Biochemist: How does an antibody grip a site that mixes greasy side chains, exposed backbone and charges of both signs? The target is large ribosomal subunit protein uL23 from Picrophilus torridus: MDYIISPIVTEKTTLMMEKENKITFLVNRKATKEAIKNEVEARFNVKVAKVNMMIAKNGKKAIVTLAKDFSAEEVGGRMGIF

The starting Fv is: VH: QVQLQESGPGLVKPSETLSLTCAVSGYSNYIDYSWGWIRQPPGKGLEWIGSINELGRTKYNPSLKSRVTISVDTSKNQFSLKLSSVTAADTAVYYCAGLDLLYPSFVNWGQGTLVTVSS VL: QSVLTQPPSVSAAPGQKVTISCSGSSSSTGYNFVSWYQQLPGTAPKRLIYDNGKRDSGIPDRFSGSKSGTSATLGITGLQTGDEADYYCGTVESYNLFVFGGGTKLEIK

This is the structural model for those sequences.
Amino acid sequence: MDYIISPIVTEKTTLMMEKENKITFLVNRKATKEAIKNEVEARFNVKVAKVNMMIAKNGKKAIVTLAKDFSAEEVGGRMGIF
Amino acid sequence: QVQLQESGPGLVKPSETLSLTCAVSGYSNYIDYSWGWIRQPPGKGLEWIGSINELGRTKYNPSLKSRVTISVDTSKNQFSLKLSSVTAADTAVYYCAGLDLLYPSFVNWGQGTLVTVSS
Amino acid sequence: QSVLTQPPSVSAAPGQKVTISCSGSSSSTGYNFVSWYQQLPGTAPKRLIYDNGKRDSGIPDRFSGSKSGTSATLGITGLQTGDEADYYCGTVESYNLFVFGGGTKLEIK
Repeated sequence: MDYIISPIVTEKTTLMMEKENKITFLVNRKATKEAIKNEVEARFNVKVAKVNMMIAKNGKKAIVTLAKDFSAEEVGGRMGIF
Repeated sequence: QVQLQESGPGLVKPSETLSLTCAVSGYSNYIDYSWGWIRQPPGKGLEWIGSINELGRTKYNPSLKSRVTISVDTSKNQFSLKLSSVTAADTAVYYCAGLDLLYPSFVNWGQGTLVTVSS
Repeated sequence: QSVLTQPPSVSAAPGQKVTISCSGSSSSTGYNFVSWYQQLPGTAPKRLIYDNGKRDSGIPDRFSGSKSGTSATLGITGLQTGDEADYYCGTVESYNLFVFGGGTKLEIK
């Protein structure tokens, strides 16, 4: 089941991608941290260090921190986030 | 149903600036897009020119980067292309399209507008 | 500027099957997701396939996409005369630069 709906692109999420190695996604409300970790690792061939989940205005969001050997900016570039 | 439509002059003189606008309608409030410009010389293939996101950040085809400016006007739901110092090689059909962020690919293409560079 | 290599043309009879290849590199088609576009004569391109093999809305299941290594493939079965068009692959190349293949003309004989 695909739990990731869309990346979330704001000035804050872009800064987090650039400075903190994090990518923010809008996710299905049934998503768990482990499900998001597994989907990100499989889709982008990376390792995830941490997933933080929260309820936001437009639904559930996940802030995904990549392991230090992997770049959120690179993954964002593969998605056209920039 | 996002819909895109190109507009601008169909004829541009050599050395001048090609300037096009893409009007966006039917915009989805909870799915973010980037926007792109693609061109196609007559009888030839597609060439990506560049893309811009909602925040105004751009990426450009390196072969055109020195001559290209893409901008967005969110108050008018429009984005634009300027290509400076044009030559006959810039004659092409110019398309605007949405860039799907999660699945990088171009969707909701405009119908295209032919721009001819001629004296 | 990277090159996504497609055959210049393919042909087949109505009702038959064709495949169209798109060959890239480890940093383009191998690493990134491939999309496919149909351009009917005199019209704008239309996305057929994204994320290597997902069909866009309204695209019949006789269109399929797959990827193996650095090569992506568009498959079309049950060919109809209305499928006569140019077909392009596309992907992100390197870091956030988009590239299209050279295009393949499909002729229905």

Structural biologist: It needs both nonpolar packing and polar partners. Every structure and binding effect here is computed, not measured. Numbering is sequential along each chain; H: and L: mark the heavy and light chains, and target residues have no prefix.

Biochemist: How does predicted affinity change with H:aspartate 32 to serine?

Structural biologist: It rises, making this the baseline. In CDR-H1, the aspartate's hydrogen bond to the Val9 backbone gives way to bonds with Ser6 and the Pro7 backbone. A small, neutral donor probably suits this strand better.

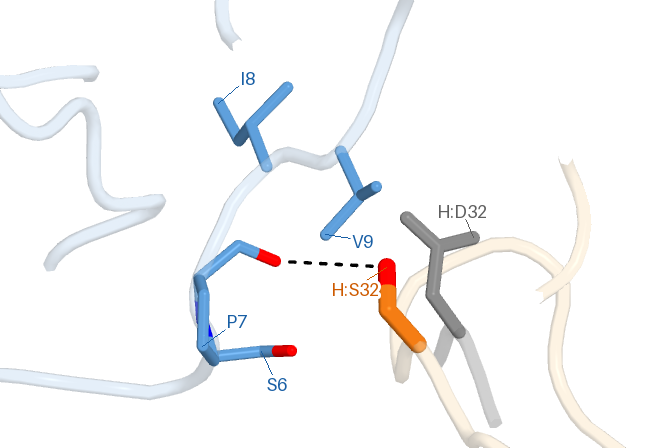
H:aspartate 32 to serine beside Ser6 through Val9, with the old side chain gray, the new orange and the target blue. In every panel, a dashed line is a polar contact in that particular model; some don't hold up in repeat predictions, and the text doesn't count them.

Biochemist: Does combining H:isoleucine 31 to arginine, H:leucine 99 to asparagine, H:aspartate 100 to valine and L:aspartate 51 to glycine gain binding?

Structural biologist: No, predicted binding drops sharply. The L:Asp51 salt bridge to Arg43 disappears and the antibody docks differently. That lost charge pair may matter, but no mutation is isolated.

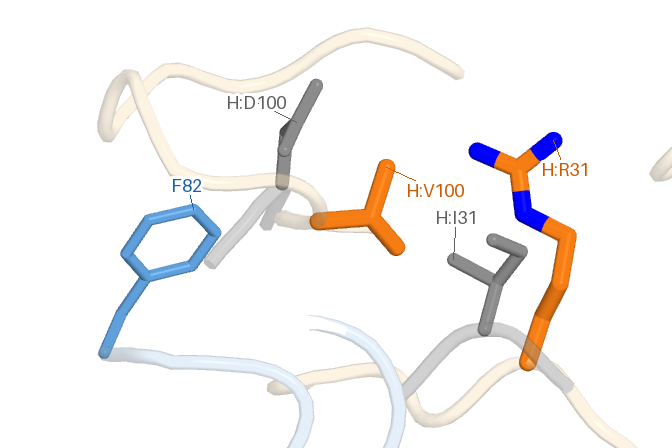
H:isoleucine 31 to arginine and H:aspartate 100 to valine with Phe82, the old binder overlaid on the new pose.

Biochemist: Say we introduce L:valine 92 to isoleucine. Gain, loss or no real change?

Structural biologist: A predicted gain, and it is kept. This CDR-L3 residue grazes Gly77 and Arg78, and now also reaches Met79 and Gly80, while L:Phe33 settles against Arg78. The extra carbon may improve the fit.

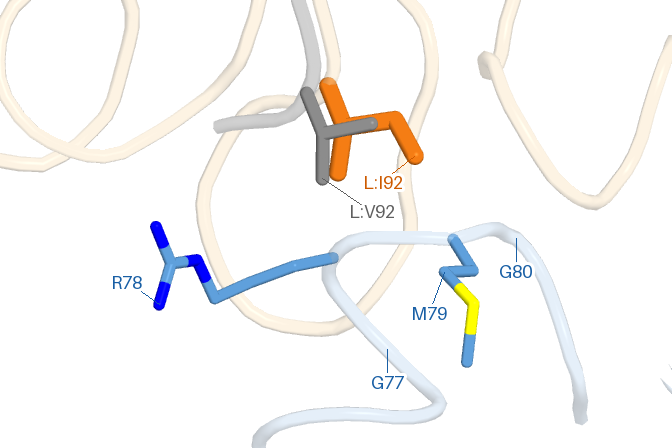
L:valine 92 to isoleucine beside Gly77 through Gly80.

Biochemist: With H:asparagine 53 to alanine, is binding tightened or loosened?

Structural biologist: Greatly loosened, the prediction says. In CDR-H2, asparagine rests against Phe82, whereas alanine only brushes Ile81. H:Ser32 also loses its Pro7 bond. In this background, new bonds to Gly80 apparently cannot compensate.

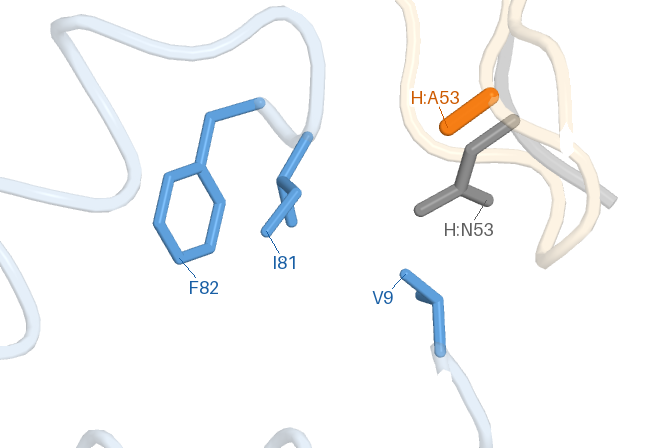
H:asparagine 53 to alanine with Val9, Ile81 and Phe82.

Biochemist: Describe the effect of H:isoleucine 31 to leucine, H:serine 32 to histidine, H:arginine 57 to methionine and L:tyrosine 31 to isoleucine together.

Structural biologist: Predicted affinity falls steeply. The serine's hydrogen bonds, the arginine's salt bridge to Glu18 and the tyrosine's bond to Glu74 all vanish. Shedding so much polar pairing plausibly hurts, though the blame cannot be divided.

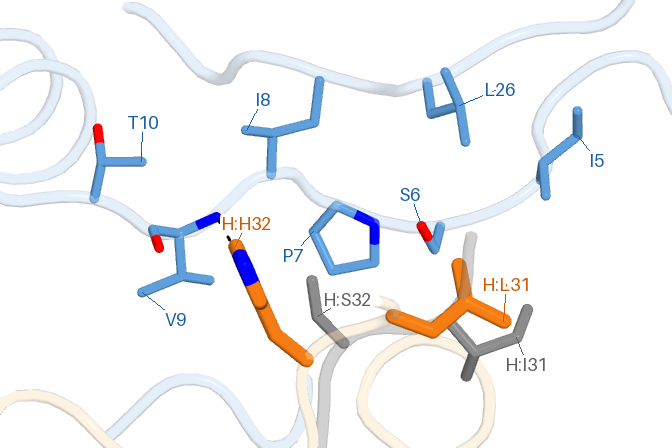
H:serine 32 to histidine and H:isoleucine 31 to leucine with Ile5 through Thr10 and Leu26.

Biochemist: Is H:glutamate 54 to methionine a gain-of-binding mutant?

Structural biologist: No, it is predicted to lose binding. Neither side chain at this CDR-H2 position holds a contact with the target, so the contacts offer no explanation.

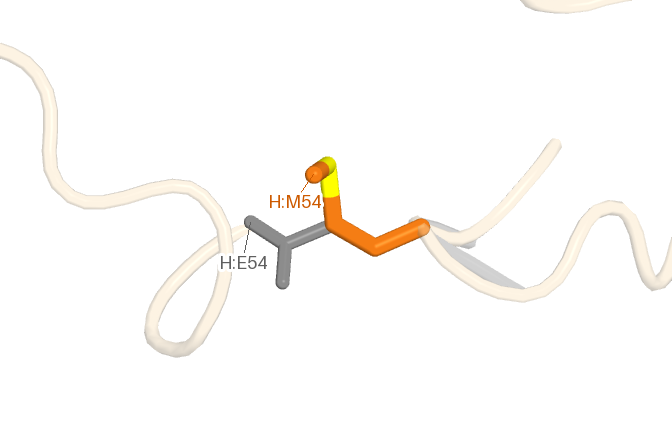
H:glutamate 54 to methionine, with no target residue close enough to draw.

Biochemist: Suppose we change L:glutamate 93 to valine. Gain, loss or neither?

Structural biologist: No real predicted change, so the baseline stands. Neither residue engages the target from this CDR-L3 position, which may explain the tolerance.

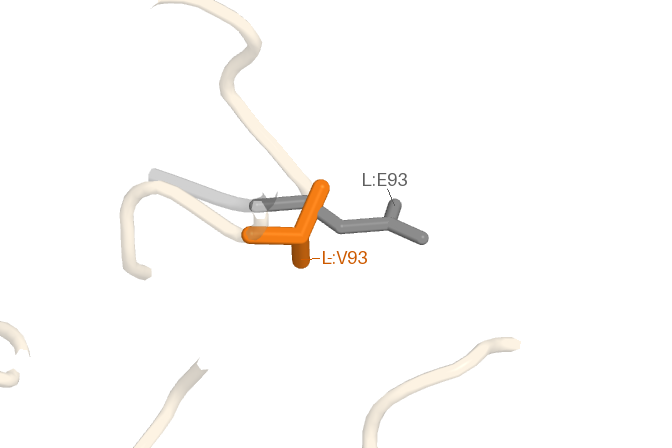
L:glutamate 93 to valine, with no target residue nearby.

Biochemist: Do H:asparagine 53 to alanine, H:glutamate 54 to methionine, L:aspartate 56 to serine and L:tyrosine 95 to lysine together tighten or loosen binding?

Structural biologist: They tighten it, as modelled, and all four carry forward, although each heavy-chain mutation hurts alone. Neither mutated light-chain position holds a contact. Elsewhere, H:Ser34, H:Lys59 and L:Asn32 gain hydrogen bonds to the backbone of Gly80, Phe82 and Arg78, respectively, while L:Tyr31 releases Glu74. The benefit seems indirect, and belongs to the combination.

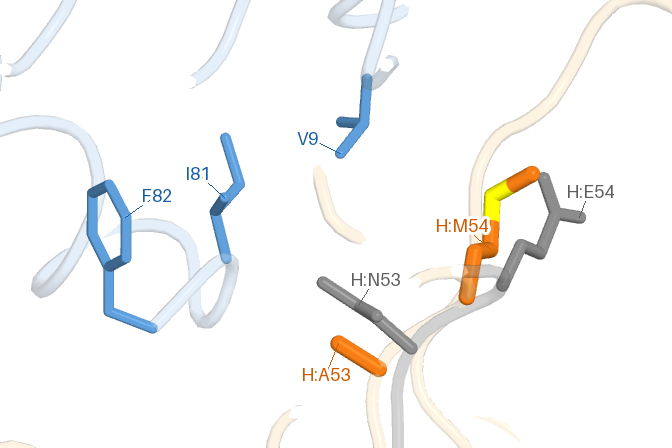
H:asparagine 53 to alanine and H:glutamate 54 to methionine with Val9, Ile81 and Phe82.

Biochemist: What does L:tyrosine 31 to asparagine do to affinity?

Structural biologist: Predicted affinity plunges. The CDR-L1 ring lies against Arg78, which asparagine scarcely reaches, and H:Ser32 loses its bonds to Ser6 and Pro7. A broad aromatic face against arginine may steady the whole interface.

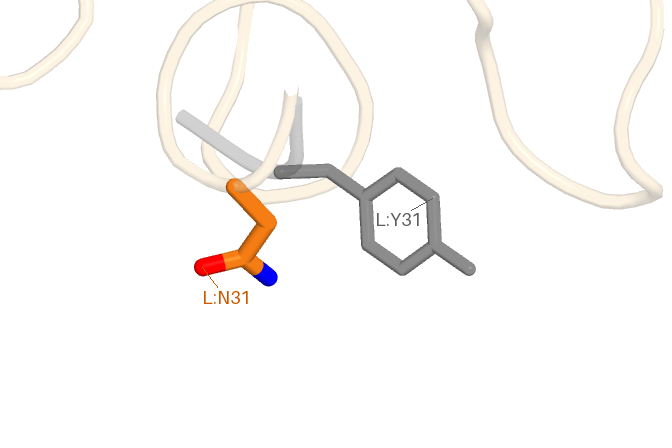
L:tyrosine 31 to asparagine, the old binder overlaid on the new pose, with no target residue drawn.

Biochemist: Should L:asparagine 32 to aspartate count as gaining binding?

Structural biologist: No, computed binding is far weaker. Aspartate forms a salt bridge with Arg78 but gives up packing there and the bond to its backbone. The L:Asp51 bridge to Arg43 also breaks. The amide can donate a hydrogen bond, which may be worth more here than a complementary charge.

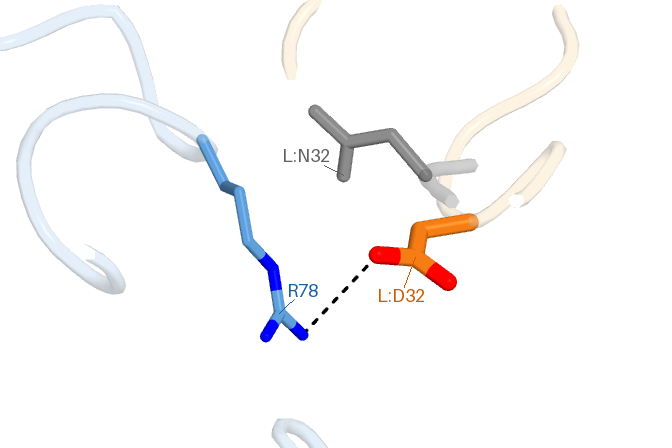
L:asparagine 32 to aspartate beside Arg78.

Biochemist: Say we introduce H:aspartate 100 to glutamate. Gain, loss or no change?

Structural biologist: A predicted gain, giving a new baseline. Aspartate skims Met79, and glutamate has no lasting contact. Nearby, however, H:Leu102 trades its backbone bond to Arg43 for one with Met79, while H:Tyr103 bonds to Arg43 and leans on Phe44. The longer side chain may act by reshaping CDR-H3.

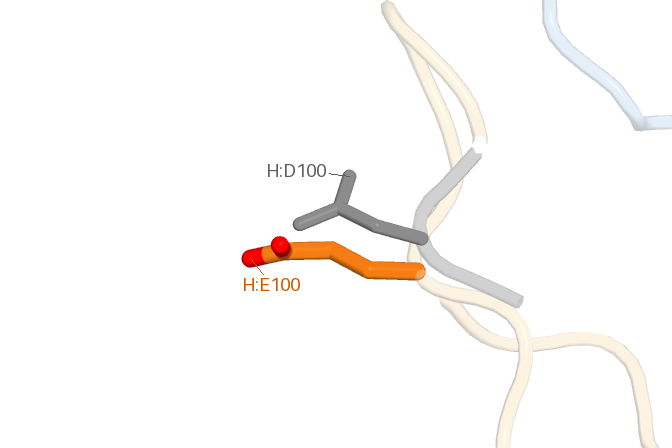
H:aspartate 100 to glutamate, with no target residue in range.

Biochemist: With L:asparagine 96 to alanine, is binding tighter or looser?

Structural biologist: Seemingly neither, by prediction, so asparagine stays. Its contact with Gly77 goes, as does the H:Ser34 bond to Gly80, but new heavy-chain packing around Phe82 may offset that.

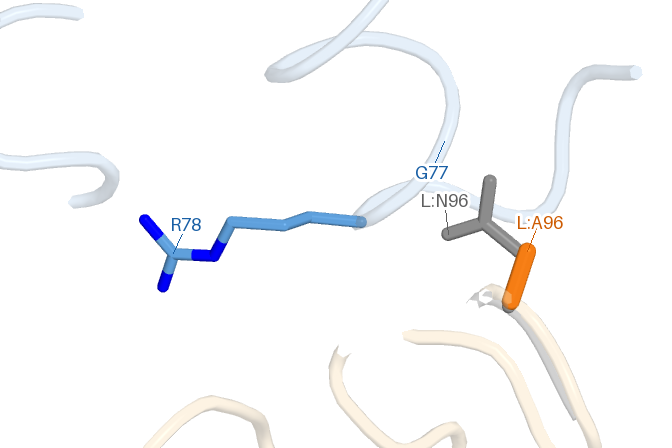
L:asparagine 96 to alanine beside Gly77 and Arg78.

Biochemist: Describe the effect of combining H:serine 32 to isoleucine, H:leucine 55 to phenylalanine, H:lysine 59 to arginine and L:tyrosine 31 to methionine.

Structural biologist: Predicted affinity falls a long way. H:Phe55 still meets Thr10 and Glu11, and H:Arg59 still meets Phe82. But H:Ile32 abandons Ser6 and Pro7, and L:Met31 leaves Arg78, making those two the likelier causes.

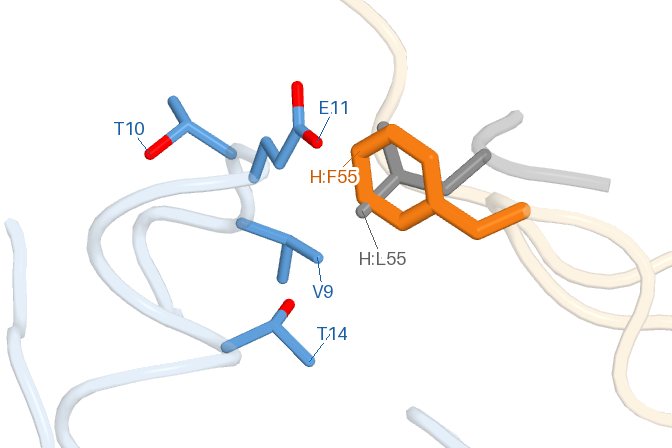
H:leucine 55 to phenylalanine with Val9, Thr10, Glu11 and Thr14.

Biochemist: Does a mutant with H:lysine 59 to histidine, H:leucine 99 to glutamine, H:leucine 101 to phenylalanine and H:tyrosine 103 to tryptophan gain binding?

Structural biologist: No, it loses heavily in the prediction. H:Phe101 adds contact with Val9, but H:Trp103 lacks the tyrosine's Arg43 hydrogen bond and Phe44 packing, and the H:Ser32 bonds break. Bulkier rings may unsettle the fit, though none is tested alone.

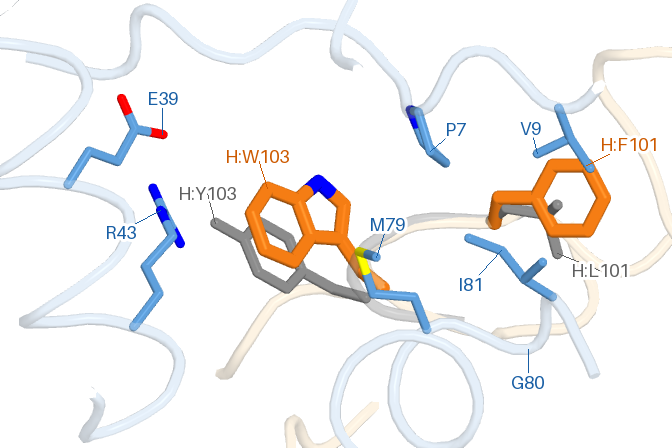
H:leucine 101 to phenylalanine and H:tyrosine 103 to tryptophan with Pro7, Val9, Arg43 and Gly80.

Biochemist: Suppose we combine H:lysine 59 to glutamate, H:leucine 101 to valine, H:tyrosine 103 to arginine and L:phenylalanine 33 to proline. Gain, loss or neither?

Structural biologist: A large predicted loss. H:Glu59 and H:Val101 keep their packing partners. H:Arg103 pairs with Asp2 but brings positive charge close to Arg43, and both rings covering Arg43 and Phe44 are gone. Repulsion and lost packing probably both contribute.

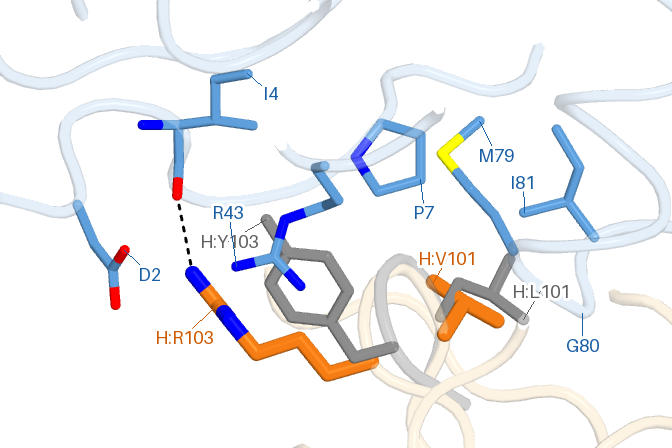
H:leucine 101 to valine and H:tyrosine 103 to arginine with Asp2, Ile4, Pro7 and Arg43.

Biochemist: Does H:leucine 102 to tyrosine tighten or loosen binding?

Structural biologist: Apparently neither, as computed, so leucine stays. Tyrosine leaves Pro7, reaches Phe25, Arg43 and Phe44, and bonds to Glu39. Meanwhile H:Tyr103 loses its Arg43 bond and Phe44 contact, so the neighbors may be competing for one surface.

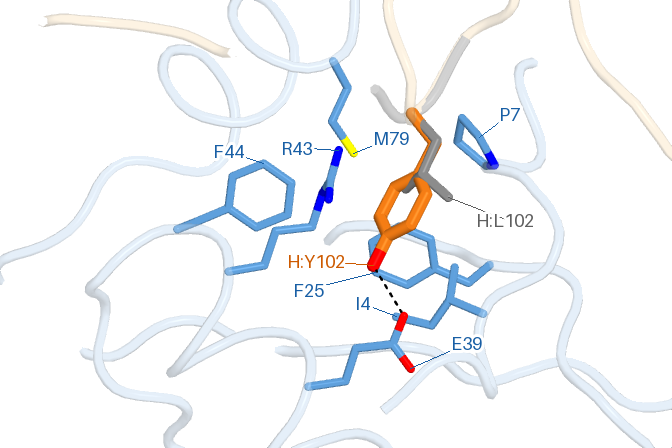
H:leucine 102 to tyrosine with Pro7, Phe25, Glu39, Arg43 and Phe44.

Biochemist: Which design comes out best?

Structural biologist: The one carrying H:Ser32, H:Ala53, H:Met54, H:Glu100, L:Ser56, L:Ile92 and L:Lys95. Its interface is confidently modelled, and it is predicted to bind far better than the start: VH: QVQLQESGPGLVKPSETLSLTCAVSGYSNYISYSWGWIRQPPGKGLEWIGSIAMLGRTKYNPSLKSRVTISVDTSKNQFSLKLSSVTAADTAVYYCAGLELLYPSFVNWGQGTLVTVSS VL: QSVLTQPPSVSAAPGQKVTISCSGSSSSTGYNFVSWYQQLPGTAPKRLIYDNGKRSSGIPDRFSGSKSGTSATLGITGLQTGDEADYYCGTIESKNLFVFGGGTKLEIK

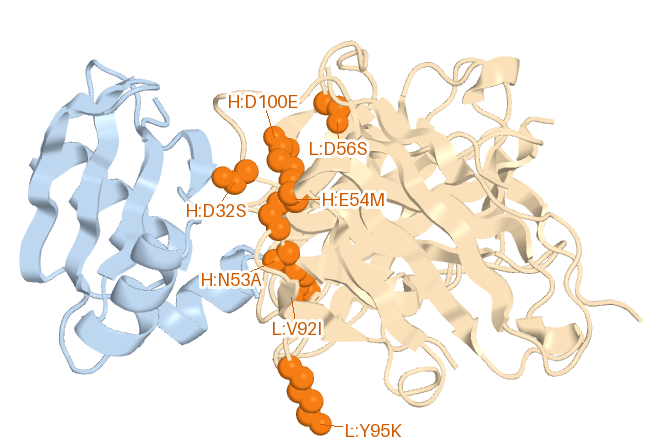
The final complex, target pale blue and binder pale orange, with side chains that differ from the start as orange spheres.

Biochemist: So what does this target want from a binder?

Structural biologist: The predictions favor small, neutral hydrogen-bond donors facing its backbone: H:Ser32 at Ser6 and Pro7, and L:Asn32 at Arg78. They favor aromatic rings against its arginines, with L:Tyr31 on Arg78 and, on evidence from combined mutations, H:Tyr103 and L:Phe33 on Arg43 and Phe44. The best model also keeps nonpolar H:Leu101 and H:Leu102 over Pro7, and salt bridges from L:Asp51 to Arg43 and H:Arg57 to Glu18.

They disfavor removing those rings or exchanging the L:Asn32 amide for an acid and, less certainly, bulk at H:32 or arginine at H:103. Conservative changes at the fringe, such as L:Ile92 and H:Glu100, can help more than added contacts, and each mutation needs judging in the background that carries it.